Design review of a minibinder against an S1-like domain-containing protein from Coprobacillaceae

Target sequence: MRIRRFHLNQIRYNKTEYSASLKASILRIGFSLPIRASLQDDKLICLDGHKRLSALEDILKENPDYKRGDYVYVEIMDNGDSRSNDSWRRRNLH

Starting design, 92 residues: SNSLIFKLAAQFFRLRKALGIDDISFNRDDINALADQIYEYLEDNDPDLLAALLAEADDDDDDDDDESEGGRTKRIKKYIREALEYILKQLQ

Structure prediction before any mutation:
């Protein structure tokens, strides 16, 4: 499994608008699925999860004692194929 | 013969268990939050699957587009929630 935990500050992402519903869900249960990212020059570049990371950033600014902290699970994608289905979904939906 | 929504729900819980996250005491509010995030994921990453799930959900009586995207969103989130509740019950 190529999923590991990383600090929010280790992930490069675009600040993106997100719904109040998404933010509320993250407050309650955290991220339900890993962020997808590619590793380029020792940097994690977000491929999927910009909205969730944007929401987590604001959550932490508003409440530094957020109980789930500032680490998230990230699936690291190889060879730059960002359009592939998630590996866990491909293995188990067939 | 398994429906796509049940396979998705089962996979989600298996992934979280493999990561060491304990979901066994999910209450209704937790399941609602999970369904919201699954809907968002599908909307952003697999809109064809979202459409297929909506078609499965529209076999029910209150499938009618109440005029708005909000009505369709509520139907699919309800469908996702029900599958999650079922799978979670099977894991206990």
């Amino acid at each position: 499994m190529r999923i590991r935990r990383f600090h929010l500050n280790q992930i490069r992402y675009n600040k993106t608008e997100y719904s109040a519903s998404l933010k509320a869900s993250i407050l309650r249960i955290g991220f339900s699925l890993p962020i997808r990212a590619s590793l380029q020059d020792d940097k994690l570049i977000c491929l999927d999860g910009h909205k969730r990371l944007s929401a987590l950033e604001d959550i932490l600014k508003e409440n530094p004692d957020y109980k789930r902290g500032d680490y998230v699970y990230v699936e690291i994608m190889d060879n730059g194929d960002s359009r592939s289905n998630d590996s866990w979904r491909r293995r188990n939906l067939h | 013969s398994n429906s796509l929504i049940f396979k998705l729900a089962a996979q989600f819980f298996r992934l979280r268990k493999a990561l060491g996250i304990d979901d066994i005491s999910f209450n209704r509010d937790d399941i609602n939050a999970l369904a919201d995030q699954i809907y968002e994921y599908l909307e952003d990453n697999d809109p064809d699957l979202l459409a297929a799930l909506l078609a499965e959900a529209d076999d029910d009586d209150d499938d009618d587009d109440d005029e708005s995207e909000g009505g369709r969103t509520k139907r699919i989130k309800k469908y996702i929630r029900e599958a999650l509740e079922y799978i979670l019950k099977q894991l206990q």

The site centered on the target's G30–P34 loop, flanked by a helical face bearing L22, S25, R28 and I29, with I3, K51, Y73 and W88 around the edges. The binder covered it with helices 1 and 2. Below, residues belong to the binder unless assigned to the target. All structures and binding effects were evaluated in silico, and none was measured. Each variant was made from, and compared with, the best design so far, called the working design.

I5V/F26D changed I5, which had no steady target contact, and loop residue F26, which grazed target I29. The variant underperformed in silico and could not be placed reliably. Aspartate may be a poor neighbor for isoleucine, though neither substitution was tested alone.

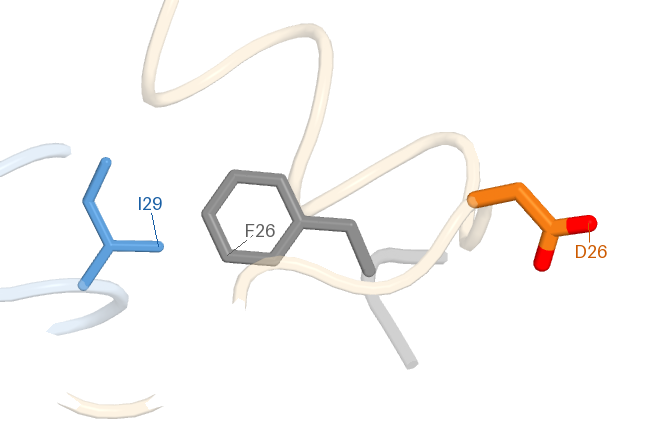
F26D beside target I29, with the old side chain gray, the new one orange and target residues blue. These views use one predicted model apiece and draw its polar contacts as dashes; a bond that most other predictions lack is treated as absent in the text.

L15F/D30Q replaced L15, which rested on target P34 and W88, and D30, which formed a salt bridge with target R28 and touched target I29. It was predicted to bind far more weakly, and its position was uncertain. Crowding by the ring or loss of the charge pair could be responsible.

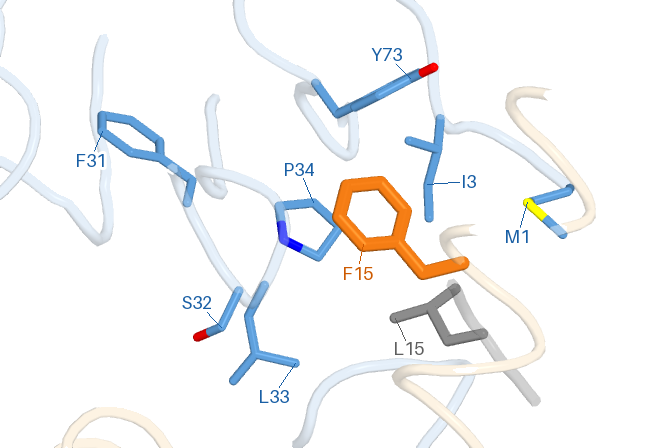
L15F overlaid on the earlier pose, near target L33, P34 and Y73.

F12H/Q37W altered F12, which lay against target S32 and L33, and Q37 in helix 2, which hydrogen-bonded to target S25 and S32 and the backbone of target G30 and S32. The predicted effect was strongly negative, with no dependable binding mode. A bulky indole probably cannot reproduce the bonds of an amide that both donates and accepts.

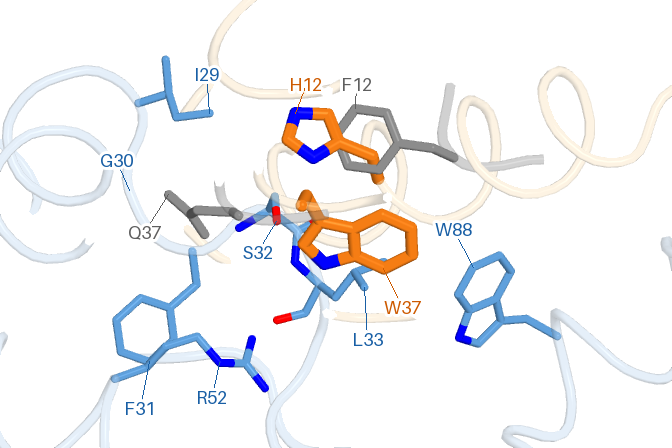
Q37W and F12H overlaid on the earlier pose, around target I29–L33.

Q11A/R14S shortened two helix 1 residues: Q11 lay on target W88 and N92, while R14 only brushed the latter. This was expected to be a much weaker binder, and no clear pose emerged. Q11 had more contact to lose, making it the likelier cause.

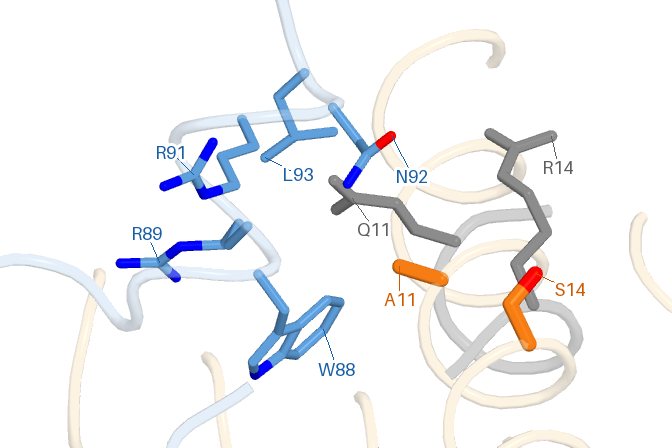
Q11A and R14S overlaid on the earlier pose, near target W88 and N92.

F12L/Q37H again changed the ring on target L33 and the amide bonded to target S25, G30 and S32. It was predicted to impair binding severely, leaving the complex unresolved. Histidine is polar, but may lack glutamine's reach and geometry.

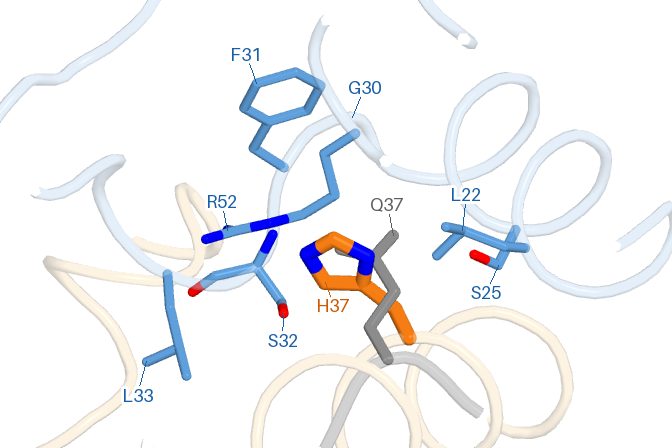
Q37H overlaid on the earlier pose, among target S25, G30 and S32.

L8P/N27W replaced helix 1 residue L8 and loop residue N27, in marginal contact with target W88 and R28, respectively. It underperformed greatly in silico and had no reliable placement. Such light contacts explain little, but proline may have disrupted the helix.

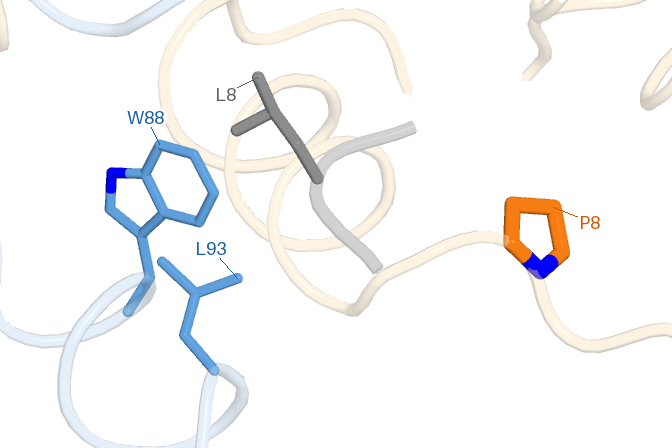
L8P overlaid on the earlier pose, near target W88 and L93.

A33V/Y41F changed two helix 2 residues. A33 sat against target S25, R28 and I29, while Y41 touched target L33 and hydrogen-bonded to target D86. Much weaker binding was predicted, without a trustworthy pose. Valine may not fit the alanine's space, and losing the tyrosine hydroxyl may have contributed.

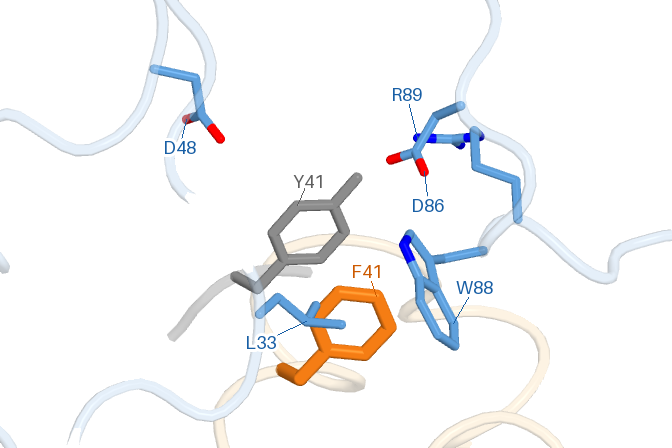
Y41F with target L33, D86 and W88.

F12I/E40D trimmed F12, on target S32 and L33, and E40, which touched target L22 and paired with target K51. The variant outperformed the start in silico and became the working design. I12 and D40 kept the same partners, so the contacts did not explain the gain, although both preserved the chemistry of their positions.

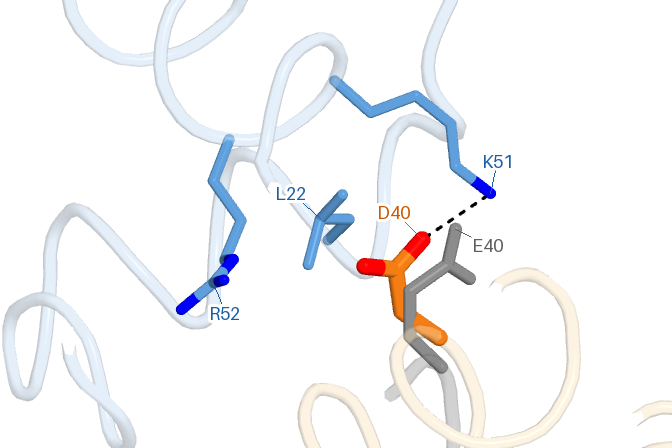
E40D with target L22, K51 and R52.

S1F/L19Y/D44E changed S1, which had no steady partner, L19, which touched target Y73, and D44, which paired with target K51 near the like-charged target D48. The predicted effect was negative. F1 remained unengaged, Y19 shifted to target M1 and I3, and E44 traded the salt bridge for backbone bonds to target G49 and H50. A33 and Q37 also each lost a contact, suggesting that the larger side chains disturbed the fit.

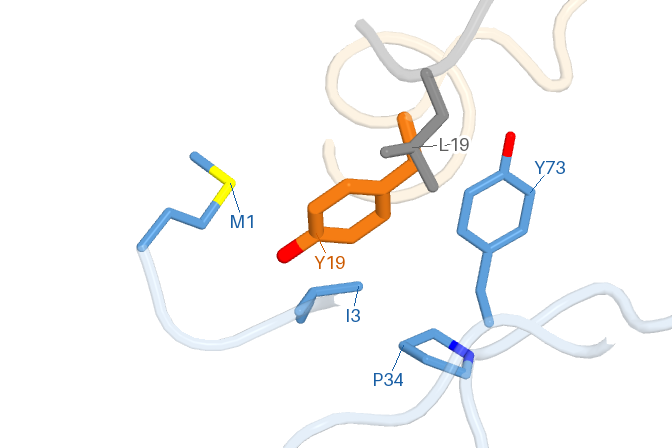
L19Y with target M1, I3 and Y73.

L19F/Q37V replaced the leucine on target Y73 and the glutamine bonded to the target's central loop. It was expected to be a far weaker binder and could not be positioned with confidence. Valine's side chain cannot hydrogen-bond, which probably mattered.

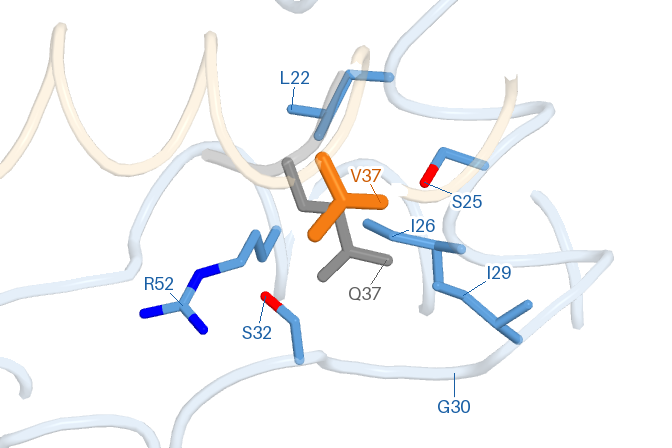
Q37V overlaid on the earlier pose, near target S25, G30 and S32.

R16E/Q37N shortened that same glutamine and reversed the charge of R16, which bonded to the backbone of target I29 and F31 near target R68. The predicted effect was large and negative, with no settled pose. Glutamate cannot donate to backbone carbonyls and asparagine may fall short, perhaps outweighing any relief of repulsion between the arginines.

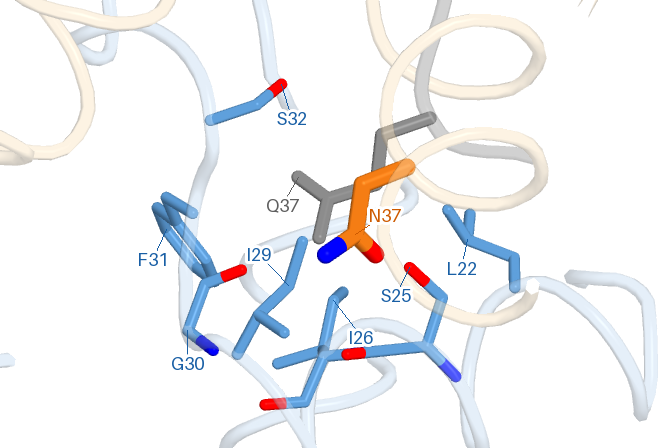
Q37N overlaid on the earlier pose, near target S25 and G30–S32.

K7A/D23E/Q37V changed K7 and D23, neither in steady contact, along with the loop-binding Q37. The variant underperformed by a wide margin in silico, and its placement was doubtful. Because only Q37 had consistently engaged the target, loss of its amide was the simplest explanation.

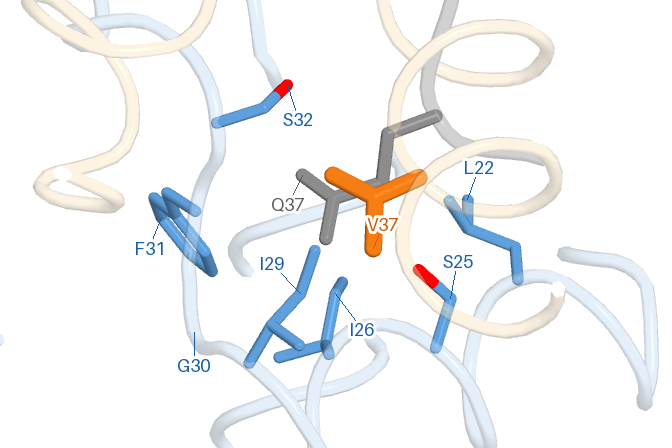
Q37V overlaid on the earlier pose, beside target S25, F31 and S32.

L19W/D30K enlarged the residue on target Y73 and reversed the charge paired with target R28. It was predicted to bind more weakly. W19 reached target I3, P34 and Y73, while K30 kept target I29 but lost the salt bridge. The extra packing apparently could not offset a positive charge near arginine.

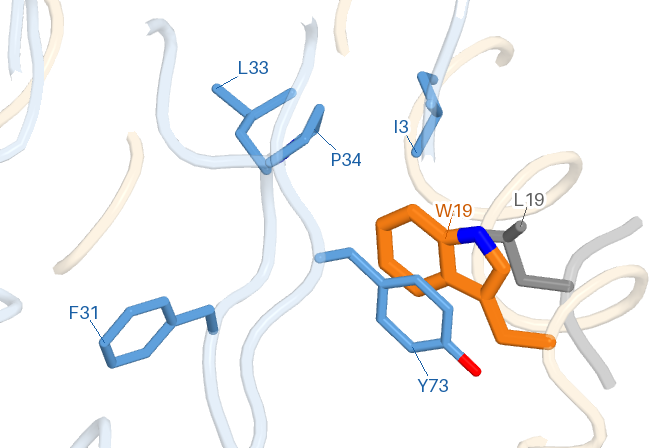
L19W with target I3, P34 and Y73.

R16Q/D30V neutralized R16, which bonded to the target backbone, and D30, the partner of target R28. It was predicted to impair binding greatly, and no reliable complex emerged. Weakening two polar anchors together was a plausible cause.

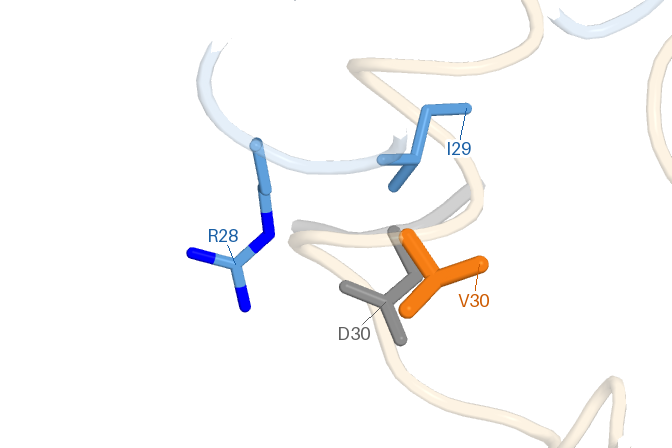
D30V overlaid on the earlier pose, beside target R28 and I29.

K7R/D40E/Y41L changed the unengaged K7, D40 on target L22 and K51, and Y41, then on target L33 and W88. It was predicted to bind more tightly and became the working design. R7 bonded to the backbone of target L93, the restored E40 kept both partners, and L41 lay against target L33 and R52. Elsewhere, L8, Q11 and L34 gained packing, while E43 lost a salt bridge to target K51. A closer fit near the target's C-terminus may have helped, but no substitution was isolated.

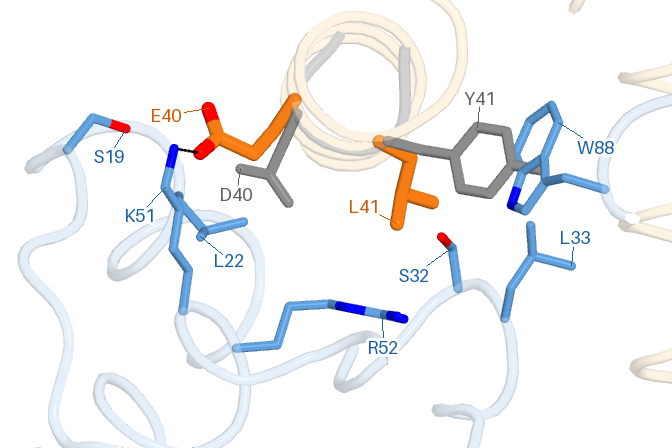
Y41L and D40E with target L22, L33, K51 and R52.

A18S/L34F changed A18 in helix 1, which lacked a steady contact, and L34 in helix 2, which touched target I29 and S32. The predicted effect was positive, and both substitutions were kept. S18 stayed unengaged, and F34 retained the leucine's partners, perhaps filling the space more fully. Q11, L19 and D30 gained contacts while A33, D36 and E40 lost some, so a broader adjustment may have contributed.

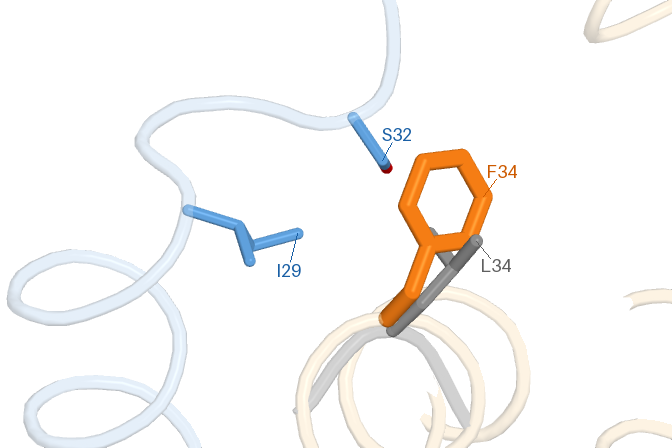
L34F with target I29 and S32.

The best design overall carried K7R/F12I/A18S/L34F/Y41L. It had a confidently modelled interface and was predicted to bind far more tightly than the start.

Final sequence: SNSLIFRLAAQIFRLRKSLGIDDISFNRDDINAFADQIYELLEDNDPDLLAALLAEADDDDDDDDDESEGGRTKRIKKYIREALEYILKQLQ

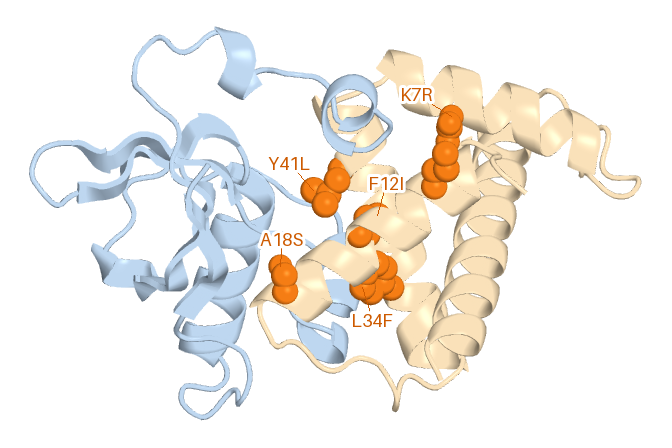
The final complex, with the target pale blue, the binder pale orange and side chains that differ from the start as orange spheres.

For this target, the predictions favored polar groups that satisfy the central loop: glutamine at binder position 37, bonding to target S25, G30 and S32, and arginine at 16, bonding to the loop backbone. Every variant that replaced either fared far worse, though always alongside other substitutions. Around these, they favored hydrophobic packing, with I12 and L41 on target L33, L15 on target P34, L19 on target I3 and Y73, and small A33 and aromatic F34 on target I29. At the edges, they favored aspartates at 30 and 44 facing target R28 and K51, and glutamine at 11 against target N92. Either acid was tolerated at 40. With the caution that substitutions were only tested in combination, the predictions argued against aromatic rings at 15 or 19, added bulk at 33, a neutral or positive residue at 30, and proline within helix 1.